# Editing a minibinder against an archaeal rubrerythrin domain

The surface this binder covers is helical and highly charged, with arginines and lysines interspersed among acidic side chains. It belongs to a rubrerythrin diiron-binding domain-containing protein from a Candidatus Bathyarchaeota archaeon. All structures and binding outcomes here are computed predictions, not laboratory measurements.

Target sequence: MLRTTSQVLSLHSNLEETQSSQYIELARRFKVHEETFSGLAKENLRHRDMALRAYREGVTDAFEVGFLAEPLSPDDYGLNETPGDLSGALKTAINNEETAIRLCLDVASSSSELIPDLPETFERLVKRKKRRINRLEEIMERL

Starting binder, 91 residues: MIEVIKISPNKFKIIYKKKKGVELDVDVKKLSKNKFLFSYTFDGKKRSFIVDEADDLGFSDIIDEKEERKAIDDFFDDFYDNGLDKELEKV

Structure prediction before any mutation:
Amino acid sequence: MLRTTSQVLSLHSNLEETQSSQYIELARRFKVHEETFSGLAKENLRHRDMALRAYREGVTDAFEVGFLAEPLSPDDYGLNETPGDLSGALKTAINNEETAIRLCLDVASSSSELIPDLPETFERLVKRKKRRINRLEEIMERL
Amino acid sequence: MIEVIKISPNKFKIIYKKKKGVELDVDVKKLSKNKFLFSYTFDGKKRSFIVDEADDLGFSDIIDEKEERKAIDDFFDDFYDNGLDKELEKV
Repeated sequence: MLRTTSQVLSLHSNLEETQSSQYIELARRFKVHEETFSGLAKENLRHRDMALRAYREGVTDAFEVGFLAEPLSPDDYGLNETPGDLSGALKTAINNEETAIRLCLDVASSSSELIPDLPETFERLVKRKKRRINRLEEIMERL
Repeated sequence: MIEVIKISPNKFKIIYKKKKGVELDVDVKKLSKNKFLFSYTFDGKKRSFIVDEADDLGFSDIIDEKEERKAIDDFFDDFYDNGLDKELEKV
């Protein structure tokens, strides 16, 4: 169980980094879509950095790392491995984006009283990830 | 409110006004098929950066002022929500 904002930020950072690595692999495997997958991979790392910056800018008390309103289980936010075919990889990537969105929403909800800018930042990430899903769906529609 | 004014085939001005907030005049120059140069002034400070087709939040990372950073993030959210990236690509 994750009980602090620091632990949740670590989980989110690991998720973004793992997903970025998955998109780097997809870019290497599917050259027709290399530019799209490489862009998604870079954007994952920027989503990580946005969250970390909001946390660092919001922390004003050196004595405490704020506790979540409700603890979160890391087991609820696991990413699936992408299969080798394009259609399956796109479906899995979309599912993994949905998992990332769930984490962002749960963080925003659980941290709303702790660091004022953190909920706003994670809600912005949700909006950005929905755009990523739309881009993946556009590719899938043309298969 | 977001308005696009075409200056020439590769140059646009985007006038962005939030209801109770930031007003931005953003100059856009198309550099290539998927790359655009964005320029604006915020609180007397000029900034310019290159944006590709992907949502590249890296340009906002260099902005230390939180209010400017929020204004630019909001601008690009609305820019993409209104499909302006796709409109500028057609030119």

Every edit is made in the binder. Each trial is built on and compared with the current lead, initially the starting design.

## Trial 1: serine in place of Asp77, alanine in place of Asp85

Asp77, in the binder's second helix, forms salt bridges with target Arg124 and Arg128 and rests against Lys127. Loop residue Asp85 grazes target Arg131. What does neutralizing both do?

Result: Computed binding goes down sharply. The model cannot place the binder reliably, so new contacts are unknown. Lost attraction to the arginines is a plausible cause.

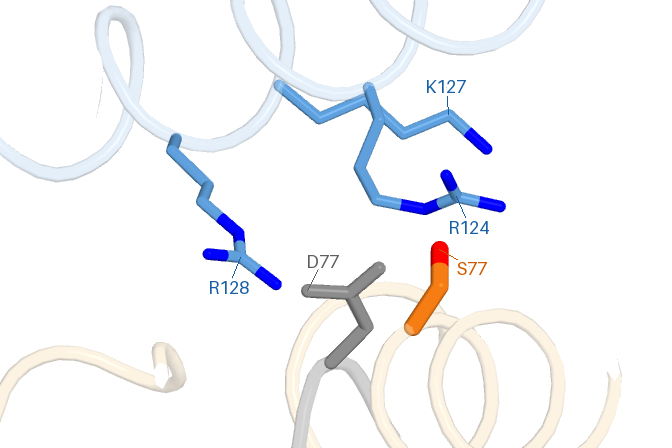
Serine replaces Asp77 near target Arg124, Lys127 and Arg128, with the old side chain gray, the new one orange and target residues blue. Only one of the repeated predictions is pictured each time, with dashes for its possible hydrogen bonds; the text goes by what most predictions agree on, which may be fewer bonds.

## Trial 2: tryptophan in place of Leu57, glutamine in place of Asp77, glutamate in place of Asp78

Loop residue Leu57 leans on target Arg128, one of Asp77's partners, while helical Asp78 has no lasting contact. How do these edits fare?

Result: The set is predicted to be damaging and leaves the binder's position uncertain. Added bulk and lost charge near Arg128 could each contribute.

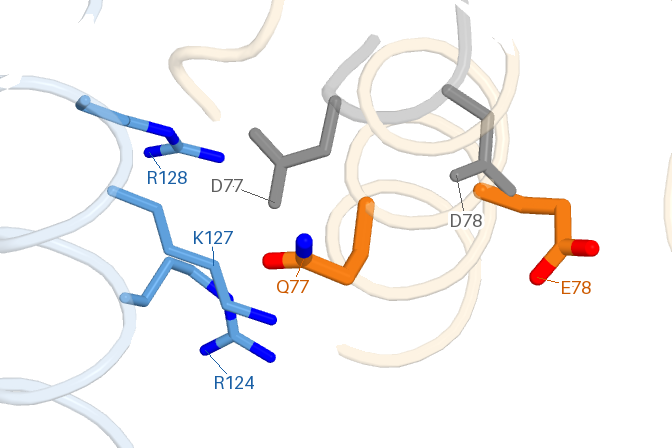
Glutamine replaces Asp77 and glutamate Asp78, with target Arg124, Lys127 and Arg128.

## Trial 3: proline in place of Gly58, lysine in place of Arg69

Gly58, in the first helix, brushes target Arg46. Arg69, in the second, pairs with target Glu57 and lies against Arg53 despite their like charges. What follows from changing both?

Result: Computed binding falls steeply, with no dependable arrangement. Proline may strain the backbone, or lysine may miss the packing that arginine's flat tip provides.

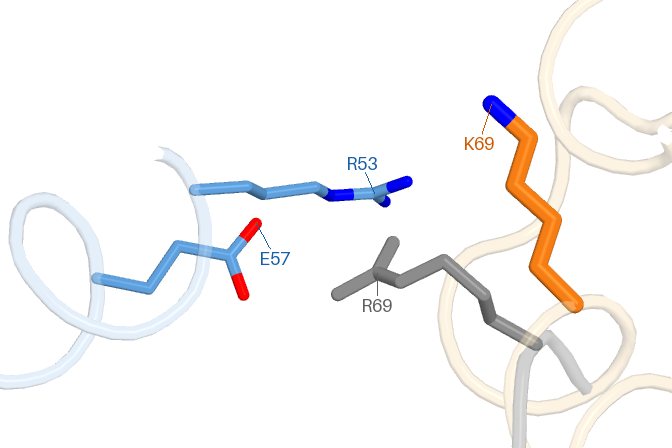
Lysine replaces Arg69 beside target Arg53 and Glu57.

## Trial 4: glutamate in place of Asp61, lysine in place of Arg69, glutamate in place of Asp73

First-helix Asp61 has a backbone hydrogen bond with target Arg53, which Arg69 also touches. Second-helix Asp73 sits against target Arg124. What happens when shapes change but charges stay?

Result: Computed binding goes down, and the placement becomes doubtful. Side-chain geometry apparently matters as well as charge, though no single edit can be blamed.

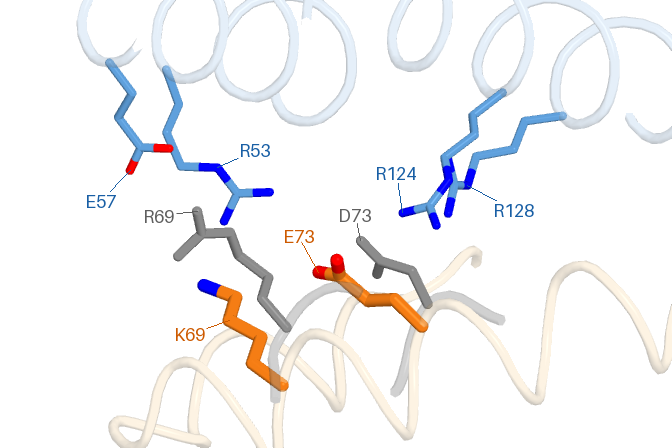
Glutamate replaces Asp73 and lysine Arg69, near target Arg53, Glu57, Arg124 and Arg128.

## Trial 5: asparagine in place of Asp77

Asparagine resembles aspartate in shape but is neutral. How does it serve opposite target Arg124, Lys127 and Arg128?

Result: This lone edit is predicted to be severely damaging, and no trustworthy complex emerges. With size nearly unchanged, the missing negative charge is the likely reason.

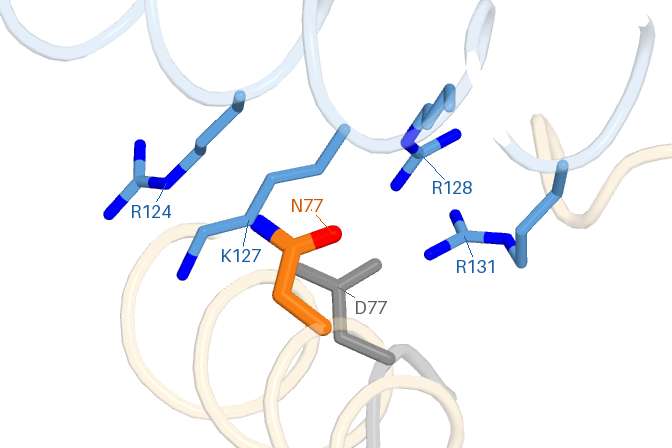
Asparagine replaces Asp77 among target Arg124, Lys127, Arg128 and Arg131.

## Trial 6: aspartate in place of Ile63, tryptophan in place of Asp77

Loop residue Ile63 has a backbone hydrogen bond with target Arg53, and Asp77 bridges target Arg124 and Arg128. What comes of adding an acid at one site and a ring at the other?

Result: Computed binding drops, and the new contacts cannot be read. Tryptophan can stack against arginine but cannot form salt bridges, and losing the hydrophobic isoleucine may also hurt.

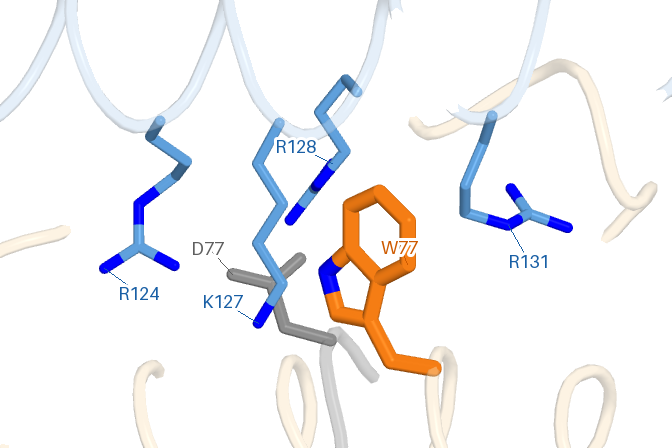
Tryptophan replaces Asp77, overlaid on the earlier design's pose near target Arg124, Lys127, Arg128 and Arg131.

## Trial 7: arginine in place of Asp64, glutamate in place of Asp77, isoleucine in place of Lys86

Loop residues Asp64 and Lys86 form salt bridges with target Arg53 and Glu138, respectively. What if both change while Asp77's acid gains a longer reach?

Result: A large fall in computed binding comes with an unresolved placement. Arg64 may repel target Arg53, and Ile86 cannot pair with Glu138, so glutamate's own effect remains unknown.

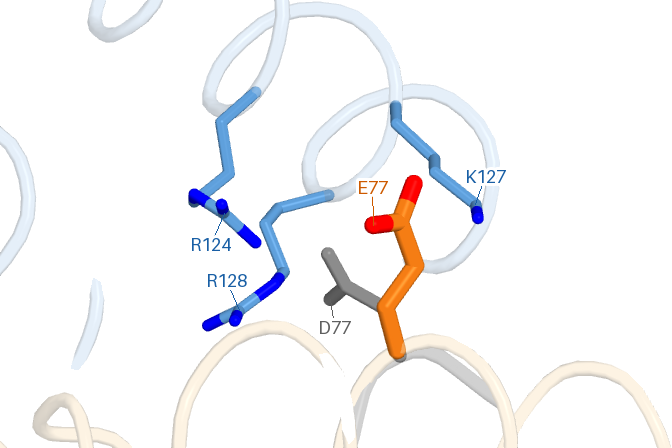
Glutamate replaces Asp77, overlaid on the earlier design's pose near target Arg124, Lys127 and Arg128.

## Trial 8: tryptophan in place of Arg69, glutamate in place of Asp74

In the second helix, Arg69 pairs with target Glu57 and Asp74 with target Arg124. How do larger side chains fare?

Result: The pair is predicted to be very damaging, leaving no credible pose. Tryptophan cannot keep the salt bridge to Glu57, and glutamate may misplace the charge facing Arg124.

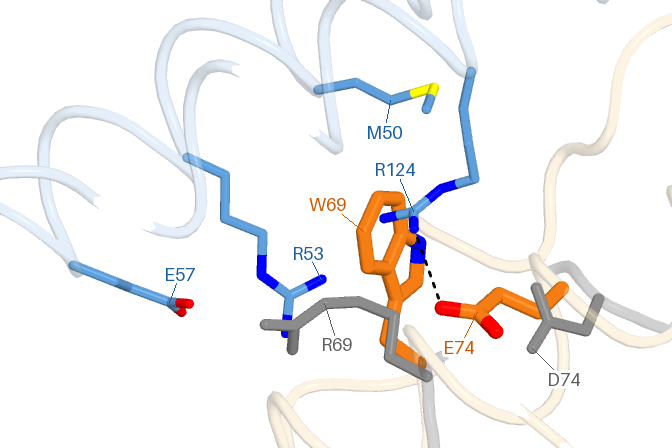
Tryptophan replaces Arg69 and glutamate Asp74, near target Met50, Arg53, Glu57 and Arg124.

## Trial 9: alanine in place of Asp77

Alanine favors helices but has only a methyl group to offer target Arg124, Lys127 and Arg128. How does that trade work out?

Result: Computed binding plunges, and the binder's location is unclear. As with asparagine, losing the acid seems to be the problem.

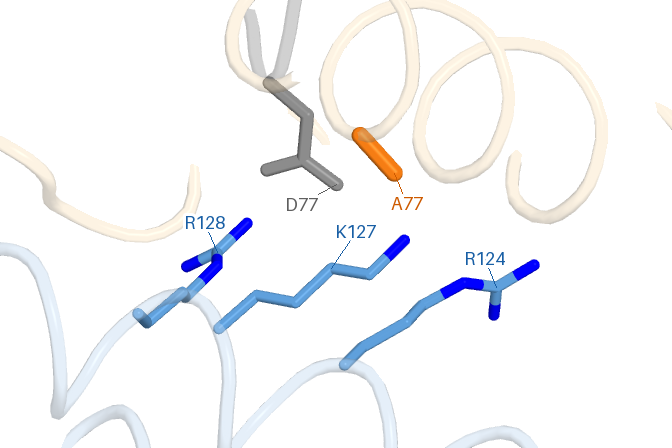
Alanine replaces Asp77 opposite target Arg124, Lys127 and Arg128.

## Trial 10: serine in place of Asp55, leucine in place of Lys66

Loop residue Asp55 pairs with target Arg131 but sits near the like-charged Glu43. Second-helix Lys66 pairs with target Asp117. What does removing both charges do?

Result: Computed binding goes far down, without a reliable structure to inspect. Giving up the salt bridges may outweigh any relief from repulsion.

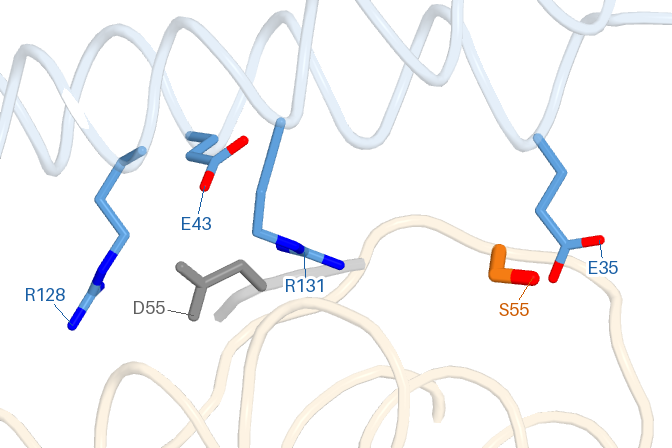
Serine replaces Asp55, overlaid on the earlier design's pose near target Glu35, Glu43, Arg128 and Arg131.

## Trial 11: asparagine in place of Asp55, methionine in place of Gly58

Asp55 lies between attraction to target Arg131 and repulsion from Glu43, while Gly58 hardly reaches Arg46. What do an amide and a long nonpolar side chain bring?

Result: The edits are predicted to be tolerated, leaving computed binding about level, and are not kept. Asn55 only skims target Lys42, while Met58 settles against Arg46, His47, Met50 and Arg128. That packing may offset the lost salt bridge, or Asp55's charge may matter little.

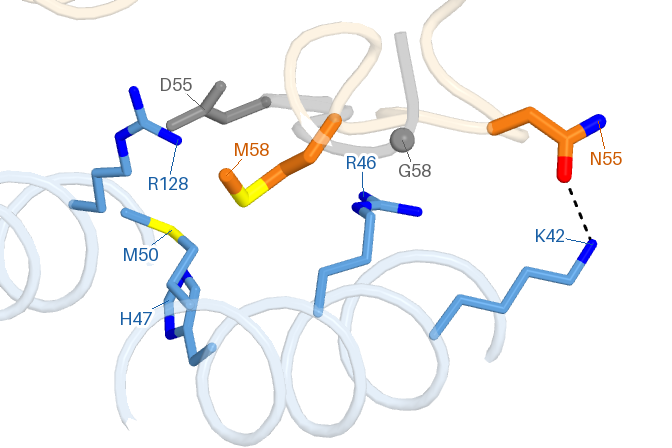
Asparagine replaces Asp55 and methionine Gly58, with the old binder overlaid on the new pose near target Lys42, Arg46, His47, Met50 and Arg128.

## Trial 12: glutamine in place of Asp56, methionine in place of Leu57, tryptophan in place of Asp64

Among these loop residues, Asp56 pairs with target Arg46, Leu57 touches Arg128, and Asp64 pairs with Arg53. How does an all-neutral set perform?

Result: It is predicted to be highly damaging, and the binder finds no convincing position. Removing acids from this arginine-rich face is a likely contributor.

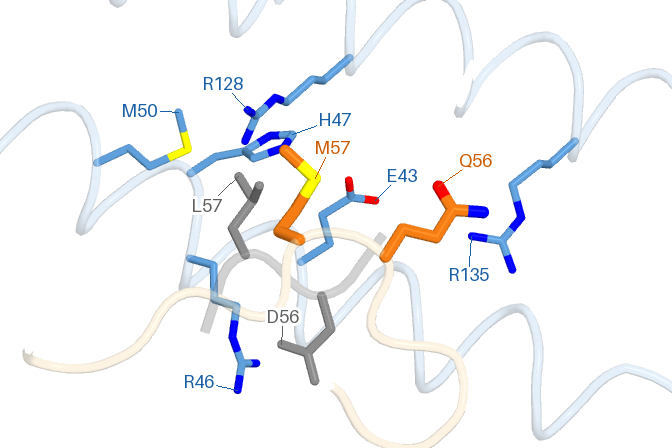
Methionine replaces Leu57 and glutamine Asp56, near target Arg46, His47, Met50 and Arg128.

## Trial 13: arginine in place of Ala54, serine in place of Asp73, alanine in place of Asp74

Loop residue Ala54 just reaches target Gly39, while Asp73 and Asp74 both meet target Arg124. What does a more positive binder do here?

Result: Computed binding declines, and its contacts are uncertain. Arg124 loses acidic partners, and the target's basic surface may repel the added arginine.

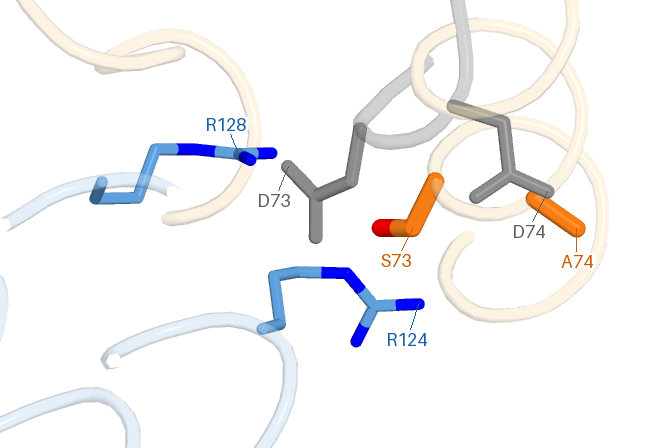
Serine replaces Asp73 and alanine Asp74, near target Arg124 and Arg128.

## Trial 14: asparagine in place of Ala54

Ala54 makes only glancing contact with target Gly39. What does a small polar side chain change?

Result: Computed binding goes up, and this design becomes the current lead. Asn54 lightly touches target Glu35, Thr36, Gly39 and Arg135, while binder Asp77 and Asp81 gain salt bridges to target Arg131. The benefit may come from a shift in how the binder sits.

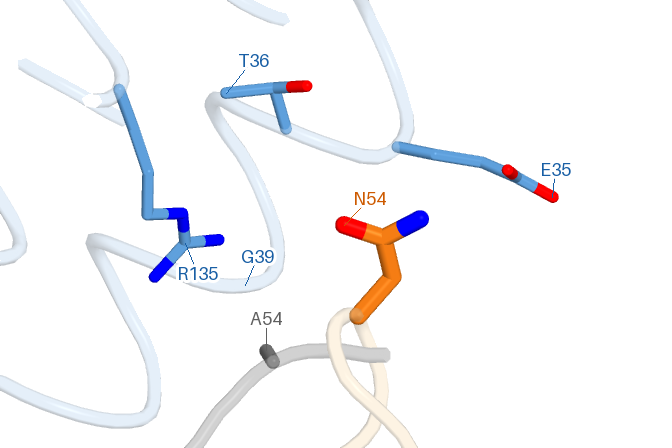
Asparagine replaces Ala54 near target Glu35, Thr36, Gly39 and Arg135.

## Trial 15: leucine in place of Ser60

Ser60, in the first helix, grazes target Arg53. How does a larger, hydrophobic side chain suit this spot?

Result: The edit is predicted to be damaging and is dropped. Leu60 makes no closer contact with Arg53. Binder Asp56 gains a hydrogen bond to target His47 and a salt bridge to Arg128, but binder Asp81 loses its bridge to Arg131. These mixed changes offer no clear explanation.

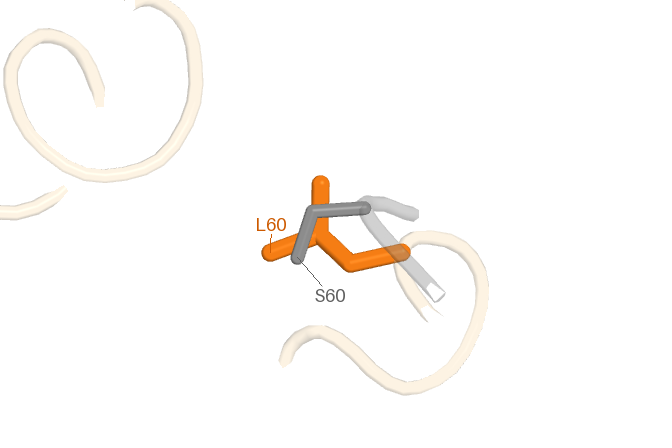
Leucine replaces Ser60, with no target residue close enough to be drawn.

## Trial 16: tyrosine in place of Lys70, tyrosine in place of Asp81

In the second helix, Lys70 pairs with target Asp117 and Glu120, and Asp81 with target Arg131. What happens when rings replace both charges?

Result: The pair is predicted to be advantageous and joins Asn54 in the current lead. Tyr70 hydrogen-bonds to target Asp117 and packs against it and Arg124, while Tyr81 makes no lasting contact. Binder Tyr16, Lys19 and Glu53 gain polar links to target Glu120, Asp117 and Arg135, respectively, though binder Asp77 loses its bridge to Arg124. Tyr70's ring and hydroxyl plausibly suit this mixed patch, but neither edit is tested alone.

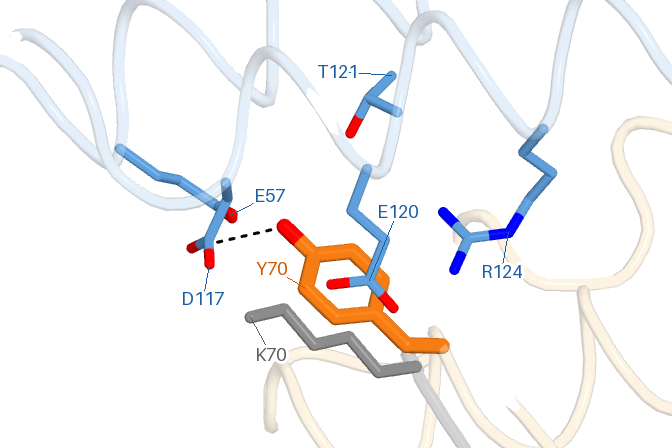
Tyrosine replaces Lys70 near target Asp117, Glu120, Thr121 and Arg124.

## Trial 17: glutamine in place of Ser60

In the current lead, Ser60 hydrogen-bonds to target Arg46. What does a longer polar side chain do?

Result: Computed binding goes down, so the lead stands. Gln60 instead has a backbone hydrogen bond with target Arg53. Binder Asp56 leaves target Lys42 for salt bridges with Arg128 and Arg131, approaching the like-charged Glu43. Binder Tyr16 loses its bond to target Glu120, and binder Glu53 its packing against Arg135. The losses presumably outweigh the gains.

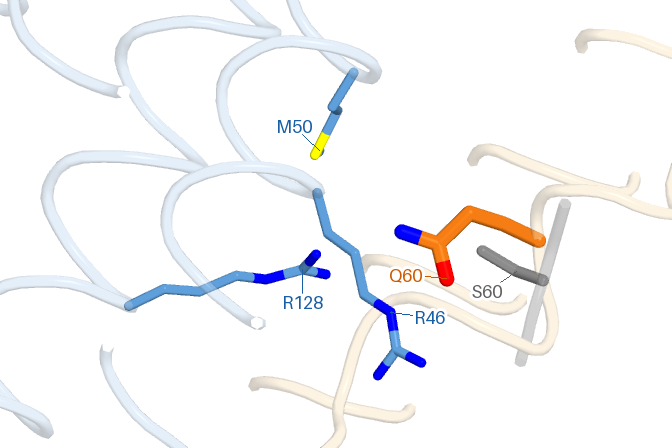
Glutamine replaces Ser60 near target Arg46, Met50 and Arg128.

## Trial 18: glutamate in place of Ser48, glutamine in place of Ser60, isoleucine in place of Phe76

Ser48, on a strand, has no regular target contact. Ser60 bonds to target Arg46, and second-helix Phe76 rests on Arg128. How do these edits fare together?

Result: Computed binding rises, and all three are kept. Gln60 hydrogen-bonds to target Arg53 through side chain and backbone, Ile76 only skims Arg128, and Glu48 makes no steady contact. Binder Asp56 shifts as in trial 17, and binder Tyr16 again loses target Glu120.

Since Gln60 alone lowers computed binding, the gain seems to need Glu48, Ile76 or both. Extra negative charge or more room around Arg128 could help, but the contacts do not settle this.

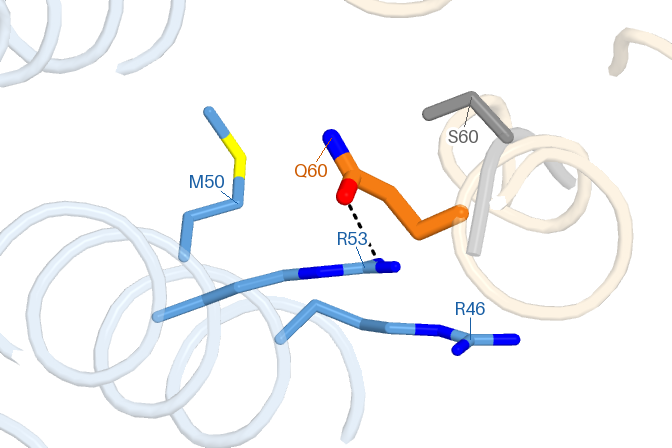
Glutamine replaces Ser60 near target Arg46, Met50 and Arg53.

## The final design

The design from trial 18 is the best overall, with a confidently modelled interface and computed binding far above the start. It carries Glu48, Asn54, Gln60, Tyr70, Ile76 and Tyr81.

Final binder: MIEVIKISPNKFKIIYKKKKGVELDVDVKKLSKNKFLFSYTFDGKKREFIVDENDDLGFQDIIDEKEERYAIDDFIDDFYYNGLDKELEKV

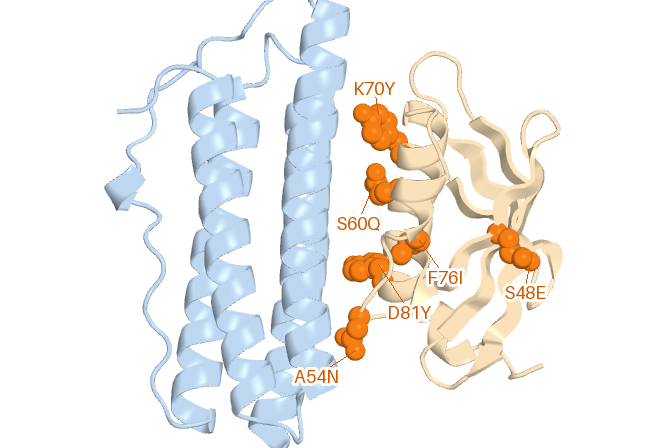
The final complex shows the target in pale blue, the binder in pale orange and side chains that differ from the start as orange spheres.

## What this target wants from a binder

The predictions favor short acidic side chains facing the target's arginines. The clearest case is binder Asp77, which finally pairs with target Arg131 and rests on Lys127: either asparagine or alanine alone is predicted to be very damaging there. Binder Asp56, Asp61, Asp73 and Asp74 add salt bridges across target Arg46, Arg124, Arg128 and Arg131, though their individual importance is untested.

Positive charges are favored opposite the target's acids, with binder Lys18 meeting Glu120, Lys19 and Lys66 meeting Asp117, and Arg69 meeting Glu57. Every trial that changes Arg69 lowers computed binding, although always alongside other edits.

Neutral residues complete the modelled interface. Binder Leu57 packs against target Arg46, Met50 and Arg128, Tyr70 against Asp117 and Arg124, and Tyr80 against Arg131. A small amide is favored at binder position 54, where Asn54 ends up hydrogen-bonded to target Arg135.

The predictions argue against stripping acids from the arginine-facing surface, adding positive charge there, or assuming that like-charged residues are interchangeable. At binder position 60 they disfavor leucine, and favor glutamine only in the company of Glu48 and Ile76.